# Substitutions in a minibinder against an FBD domain-containing protein

The target surface that this binder covers has two neighbouring parts: a group of helices rich in hydrophobic side chains, and the edge of a β-sheet. The target is an FBD domain-containing protein from Pentapetalae, and the sequence shown may be just one domain of it. The binder, a 91-residue minibinder, lays its first helix across the target's helices and pairs its first strand with the sheet.

Target sequence: MIPLFSISYLLQYLAIGFVPGKLPNPCFNLNYLSIRINFNDVDEVLTALCLLRSSPNLQELEVLGRPEEQTAEETVINFREDDQWSCHQLRLVKILGISGIKPELNFINLLLSTSPVLEKMTVKPASNNGGWELLKELLRFRRASVQAEIIYLDP

Starting binder: RRRRRRRRRRRLLLLLLAVQRPLQLASANGGDVTRLVIPDPIEEDGDIIYTIDYMTSNGRIYMAIVTVDSNGDERFSIREFPDRMEIRERR

All structures and binding outcomes here are computed predictions, and none has been measured. Each trial alters the parent, meaning the best design so far, and is compared with it.

## Ile87 to Leu

Binder Ile87 lies in a loop and has no lasting contact with the target. What happens when it becomes Leu?

The variant ranks about the same, and the parent stays. Leu87 makes no lasting contact either, so exchanging these similar side chains probably matters little to the interface.

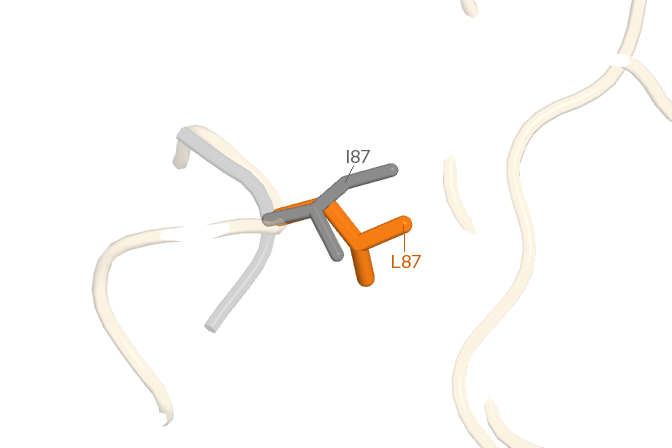
Ile87 to Leu, with the old side chain gray and the new one orange; target residues are blue in the close-ups, but none is near enough to appear here. Each close-up shows one of several predicted models, with close polar atoms joined by dashes; some don't hold up in repeat predictions, and the text doesn't count them.

## Leu16 to Asn, Asp32 to Val and Arg35 to Met

In the binder's first helix, Leu16 rests against target Leu10 and Thr47. Binder loop residue Asp32 hydrogen-bonds to target Asn29, and binder strand residue Arg35 lies against target Tyr32. How does the design fare with Asn, Val and Met in their places?

The combination is predicted to impair binding and is set aside. The pose shifts, Asn16 holds no steady contact, and Val32 touches target Asn29 without the hydrogen bond. Met35 still meets target Tyr32, while binder Gln20 gains contact with target Leu23. Losing either the hydrophobic packing or the hydrogen bond could be costly, but the trial cannot separate the substitutions.

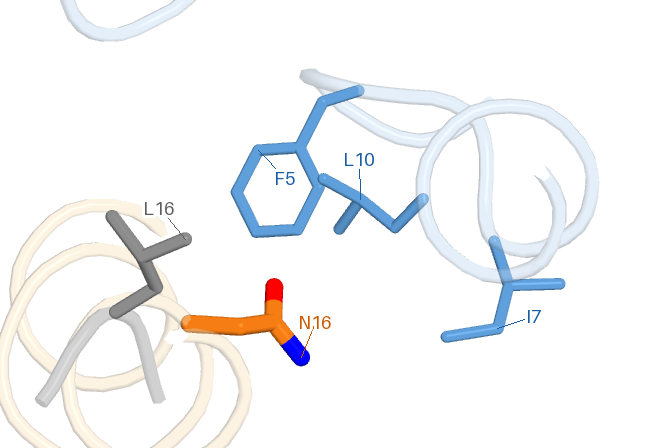
Leu16 to Asn near target Phe5, Ile7 and Leu10, with the old binder laid onto the new pose.

## Arg11 to Tyr

Arg11, in the binder's first helix, only grazes target Glu44. What does Tyr do here?

It leaves the ranking essentially unchanged and is not kept. In a shifted pose, Tyr11 hydrogen-bonds to the backbone of target Arg36 and packs against target Glu44 and Thr47. These gains may be offset by the shift, or by the loss of a positive charge near an acidic residue.

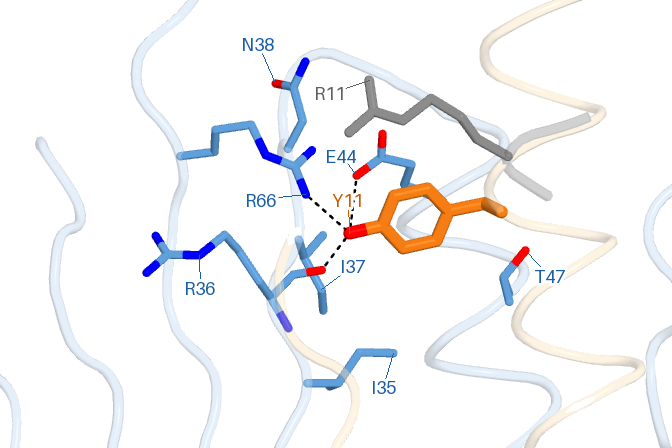
Arg11 to Tyr, with target residues including Arg36, Glu44 and Thr47.

## Val37 to Gln

Val37 sits in the binder's first strand, against target Ser34. How does Gln compare?

The design ranks worse, so Val stays. Gln37 still touches target Ser34, and binder Gln20 gains contact with target Pro24, so the contacts do not explain the decline. One possibility is that β-branched Val holds the strand's shape better than flexible Gln.

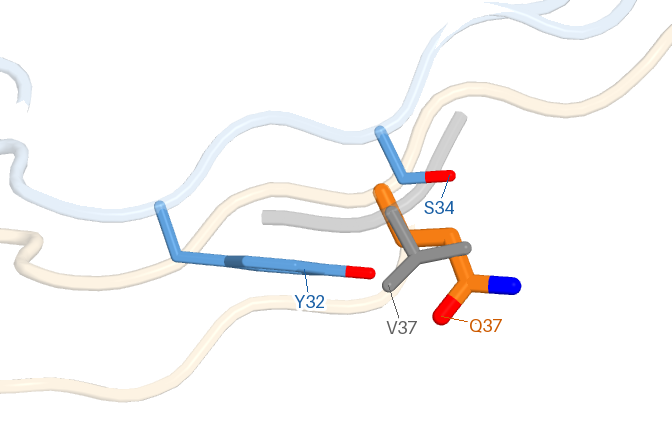
Val37 to Gln beside target Tyr32 and Ser34.

## Val33 to Ser

Just before the binder's first strand, loop residue Val33 forms a backbone hydrogen bond with target Leu30. What follows from putting Ser there?

The substitution is predicted to impair binding severely and is discarded. The variant cannot be placed on the target with confidence. Ser has the same backbone groups, so the bond alone does not account for this. The branched, nonpolar Val side chain may help position the loop for strand pairing.

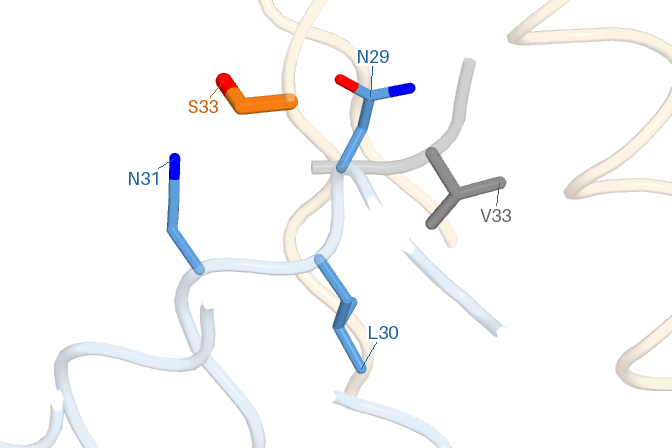
Val33 to Ser near target Asn29, Leu30 and Asn31, with the variant laid onto the earlier design's pose.

## Arg7 to Gln

Binder Arg7, early in the first helix, has no consistent partner on the target. What is the effect of neutral Gln?

Predicted binding hardly moves, and the parent is retained. Gln7 finds no partner either, which suggests that this particular charge contributes little.

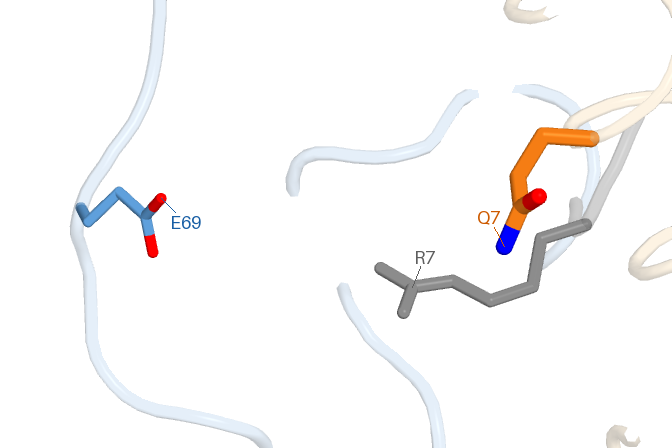
Arg7 to Gln, with target Glu69.

## Leu16 to Phe, Gln20 to Arg and Leu36 to Phe

On the binder's helix, Leu16 contacts target Leu10 and Thr47, while Gln20 brushes target Leu23, Pro24 and Asn25. On its strand, Leu36 packs against target Leu33 and makes backbone hydrogen bonds with target Tyr32 and Ser34. What happens with Phe at both Leu positions and Arg at position 20?

This variant ranks far worse and is dropped. No reliable pose emerges, so there are no new contacts to inspect. Rigid aromatic rings might crowd spaces that fit Leu, or Arg might be poorly accommodated, but no single substitution can be blamed.

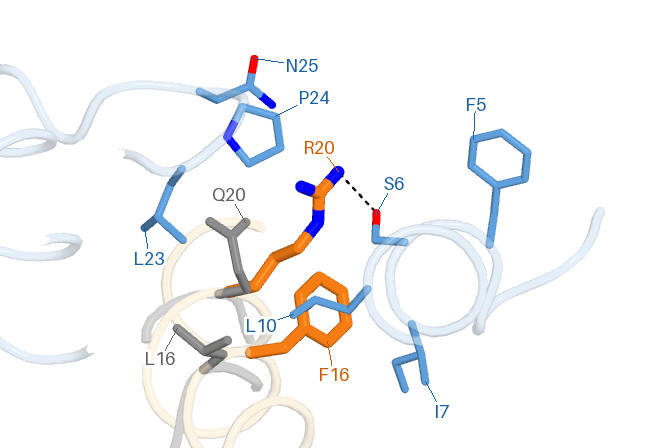
Leu16 to Phe and Gln20 to Arg, with target residues including Ile7, Leu10, Leu23, Pro24 and Asn25.

## Asp40 to Trp

In the loop after the binder's first strand, Asp40 forms salt bridges with target Arg36 and Arg66. How does Trp perform in its place?

The two designs rank about level, and Asp is kept. Trp40 gives up the salt bridges but packs against target Arg36, Asn38, Glu44 and Arg66. A broad ring can lie along arginine side chains, so packing plausibly makes up for the lost charge pairing.

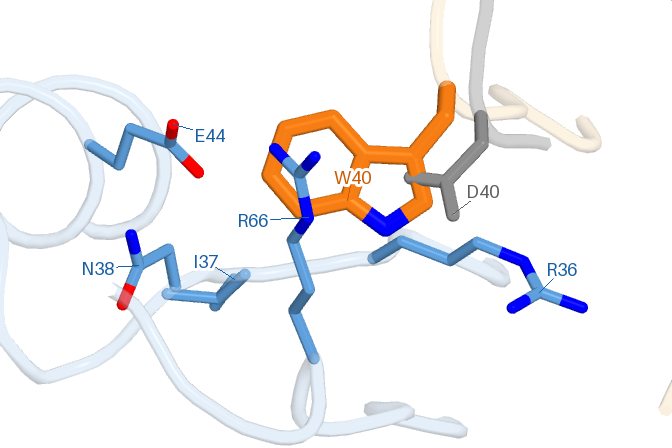
Asp40 to Trp among target Arg36, Asn38, Glu44 and Arg66.

## Leu36 to Asp

Binder Leu36 pairs its backbone with target Tyr32 and Ser34 and sets its side chain against target Leu33. What does Asp do at this strand position?

Asp is predicted to impair binding greatly, and the parent stands. The model finds no dependable arrangement for the complex. A charged carboxylate is probably costly to bury against a leucine, and Asp also tends to be a poor strand former.

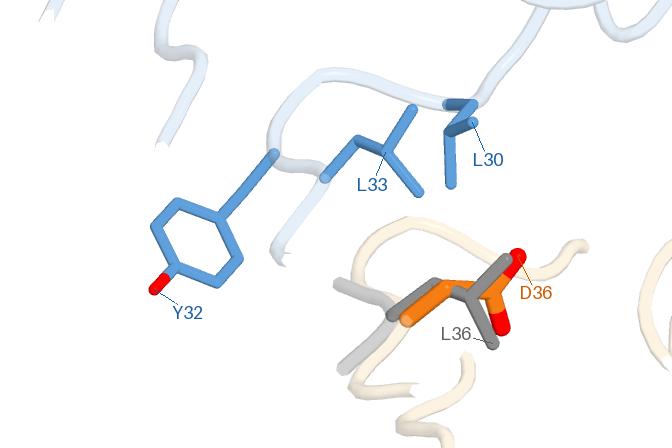
Leu36 to Asp beside target Leu30, Tyr32 and Leu33.

## Arg4 to Lys

Near the start of the binder's helix, Arg4 has only a glancing contact with target Glu73. Does Lys make a difference?

The ranking stays much the same, so Lys is not adopted. Lys4 has no steady contact, although binder Glu74 now touches target Ile7. The charge is conserved and the old contact is marginal, which likely explains the indifference.

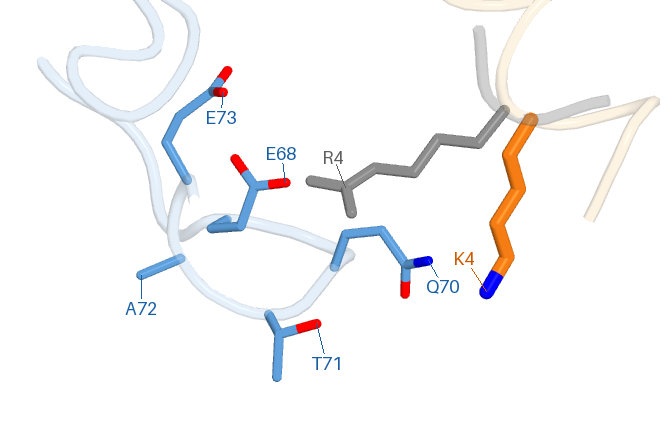
Arg4 to Lys near target Glu68, Gln70 and Glu73.

## Arg8 to Thr

Binder Arg8, also in the first helix, lies against target Asp41. What comes of shortening it to Thr?

There is no clear change in predicted binding, and Arg remains. The pose shifts, and Thr8 only skims target Asp41 and Asp43. Although Arg complements these acids, its contact appears dispensable in this parent.

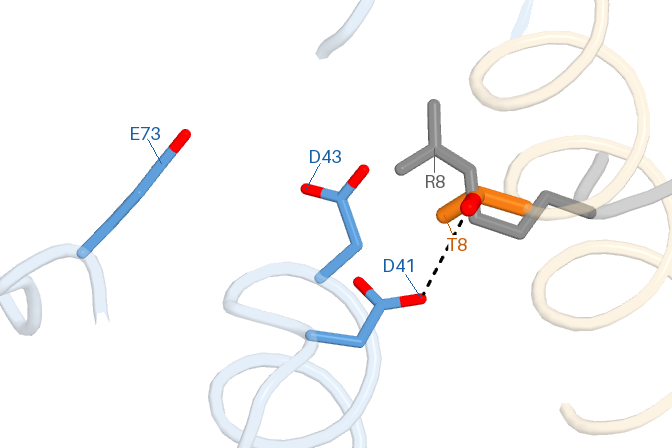
Arg8 to Thr, with target Asp41, Asp43 and Glu73.

## Leu12 to Gln

Leu12 projects from the binder's helix toward target Leu14 and Asp43. How does the design respond to Gln?

The substitution is predicted to improve binding, and this variant becomes the parent. Gln12 packs against target Asp43 and Glu44 and hydrogen-bonds to target Thr47. Binder Arg9 also gains contact with target Phe18, and binder Leu13 with target Tyr13. The site borders polar and acidic residues, so an amide that can hydrogen-bond probably suits it better than a purely hydrophobic side chain.

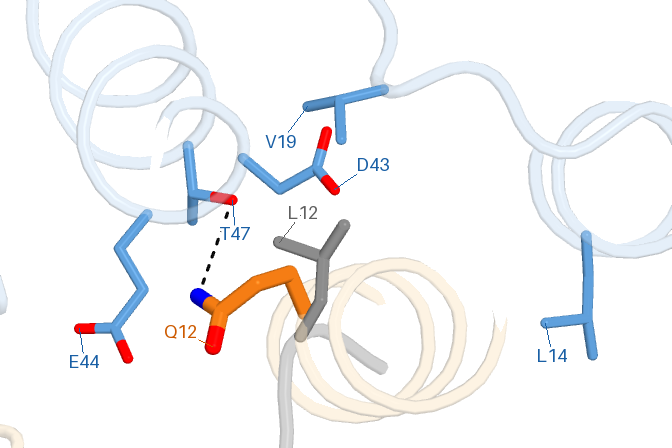
Leu12 to Gln among target Leu14, Asp43, Glu44 and Thr47.

## Leu36 to Met

In the new parent, binder Leu36 touches target Leu30 and Leu33 and keeps its backbone bonds to target Tyr32 and Ser34. What happens with Met?

The design ranks better, and Met36 is carried forward alongside Gln12. It preserves the backbone bonds and the packing on target Leu33, though not the contact with target Leu30. Binder Gln20 now meets target Asn25 and hydrogen-bonds to its backbone. Met is nonpolar, unlike Asp, and more flexible than Leu or Phe, so it may let the strand and helix settle more comfortably.

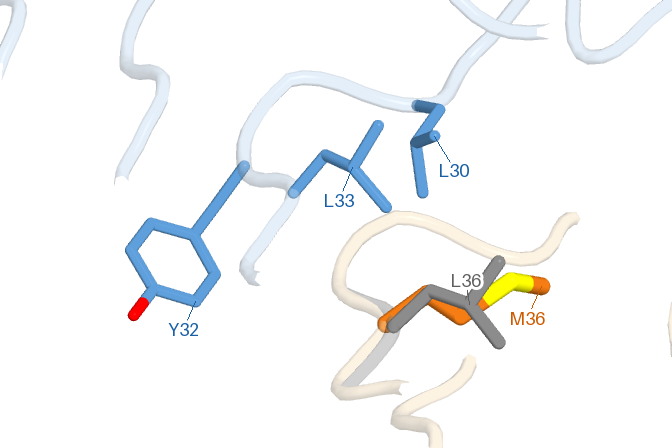
Leu36 to Met beside target Leu30, Tyr32 and Leu33.

## Leu23 to Val

The binder's Leu23, late in the first helix, contacts target Asn25 and Cys27. What is the effect of the smaller Val?

The variant ranks on a par with the parent and is not taken up. Val23 retains only the contact with target Cys27, while binder Gln24 picks up target Asn25. The neighbour may be compensating for the shorter side chain.

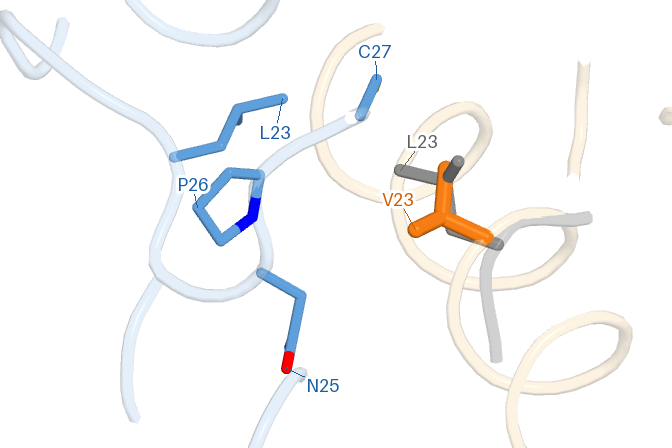
Leu23 to Val near target Asn25, Pro26 and Cys27.

## Leu17 to Phe

Binder helix residue Leu17 packs against target Leu10. How does the larger Phe compare?

Predicted binding is about the same, so Leu stays. Phe17 reaches target Tyr9, Leu10 and Tyr13, but binder Gln20 loses its packing against target Asn25. This hydrophobic patch seems to have room for a ring, with the added contact perhaps balanced by the loss nearby.

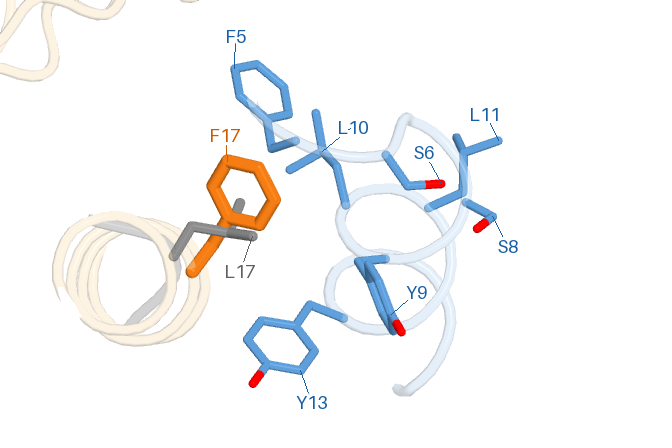
Leu17 to Phe, with target residues including Tyr9, Leu10 and Tyr13.

## Pro39 to Glu, Arg79 to Glu and Phe81 to Ile

Binder Pro39 and Phe81 lie in loops and Arg79 in the fifth strand, and none steadily touches the target. What happens when they become Glu39, Ile81 and Glu79?

Together they are predicted to improve binding, and all three enter the parent. The new residues make no steady target contacts either. Elsewhere, binder Arg35 forms a salt bridge with target Glu60, binder Gln24 meets target Pro3, and binder Arg91 makes a backbone hydrogen bond to target Lys94. Binder Gln20 loses its contacts with target Asn25. The benefit is presumably indirect, perhaps through the binder's fold or charge balance, and cannot be assigned to any one substitution.

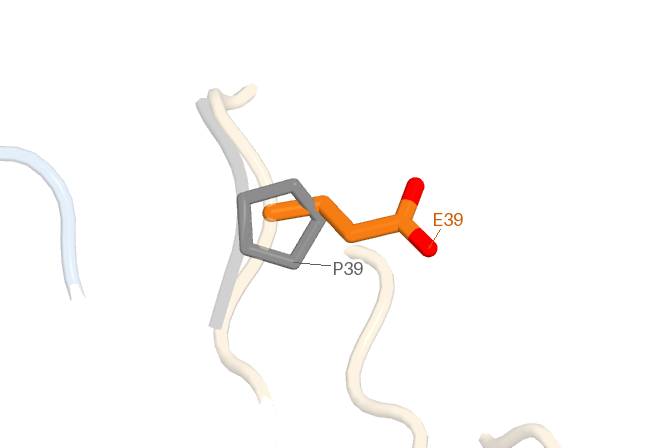
Pro39 to Glu, with no target residue close enough to be drawn.

## Gln24 to Asp

Gln24, in the binder's first helix, now rests against target Pro3. What does Asp change?

The ranking is effectively unaltered, and the parent is kept. Asp24 still touches target Pro3. Binder Asp40 adds packing against target Arg66, while binder Arg9 loses target Phe18. The contact with the proline apparently does not require an amide.

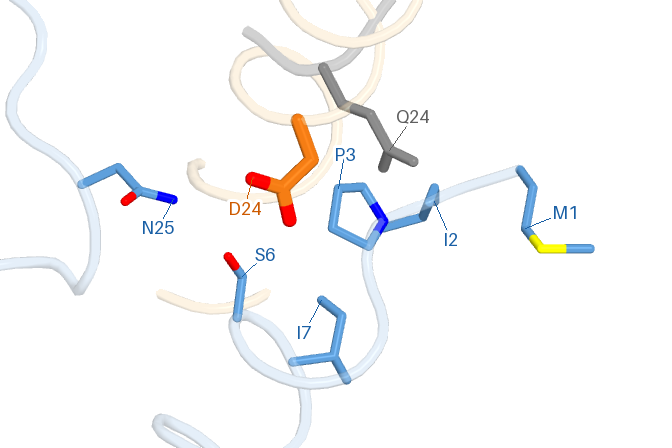
Gln24 to Asp, with target residues including Pro3, Ser6, Ile7 and Asn25.

## The resulting design

The best design carries Leu12 to Gln, Leu36 to Met, Pro39 to Glu, Arg79 to Glu and Phe81 to Ile. It ranks far better than the starting binder, and its interface is predicted with confidence.

Final binder: RRRRRRRRRRRQLLLLLAVQRPLQLASANGGDVTRMVIEDPIEEDGDIIYTIDYMTSNGRIYMAIVTVDSNGDERFSIEEIPDRMEIRERR

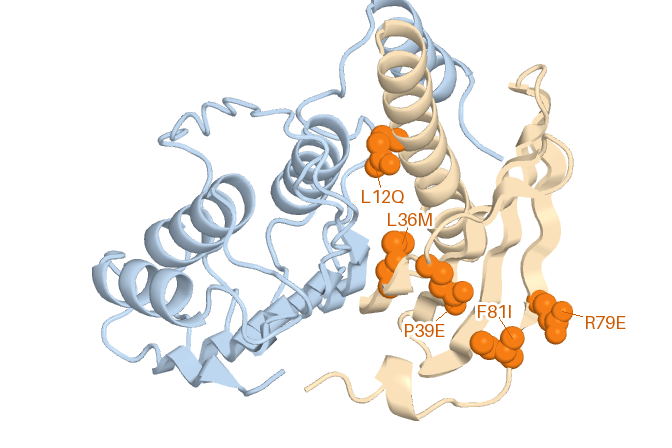
The whole final complex, with the target pale blue, the binder pale orange and the side chains that differ from the start shown as orange spheres.

## What this target wants from a binder

The predictions favor a binder whose residues 33 to 38 pair their backbone with the target's sheet edge, from Leu30 to Ser34. Side chains matter along this stretch too. Binder position 36 does best with flexible, nonpolar Met against target Leu33, and Val is preferred over Ser at 33 and over Gln at 37.

On the binder's helix, the predictions favor Gln12, which hydrogen-bonds to target Thr47, followed by a hydrophobic face. In the final model, binder Leu13 covers target Tyr13 and Leu14, and binder Leu17 covers target Ile7 and Leu10. Binder Leu16 sits among target Leu10, Pro20, Leu23, Thr47, Cys50 and Leu51, although it is never varied alone.

Salt bridges surround this core, joining binder Arg8, Arg9, Arg35 and Arg90 to target Asp41, Asp43, Glu60 and Glu62, respectively, and binder Asp40 to target Arg36 and Arg66. Binder positions 8 and 40 nevertheless tolerate the uncharged replacements tried, and extra aromatic contact at 11, 17 or 40 brings no predicted gain. Changes away from the interface can also help, as the combined substitutions at 39, 79 and 81 suggest.

The predictions argue most strongly against Asp at binder position 36, Ser at 33, and the combination of Phe16, Arg20 and Phe36. They also disfavor Gln at 37 and the combination of Asn16, Val32 and Met35.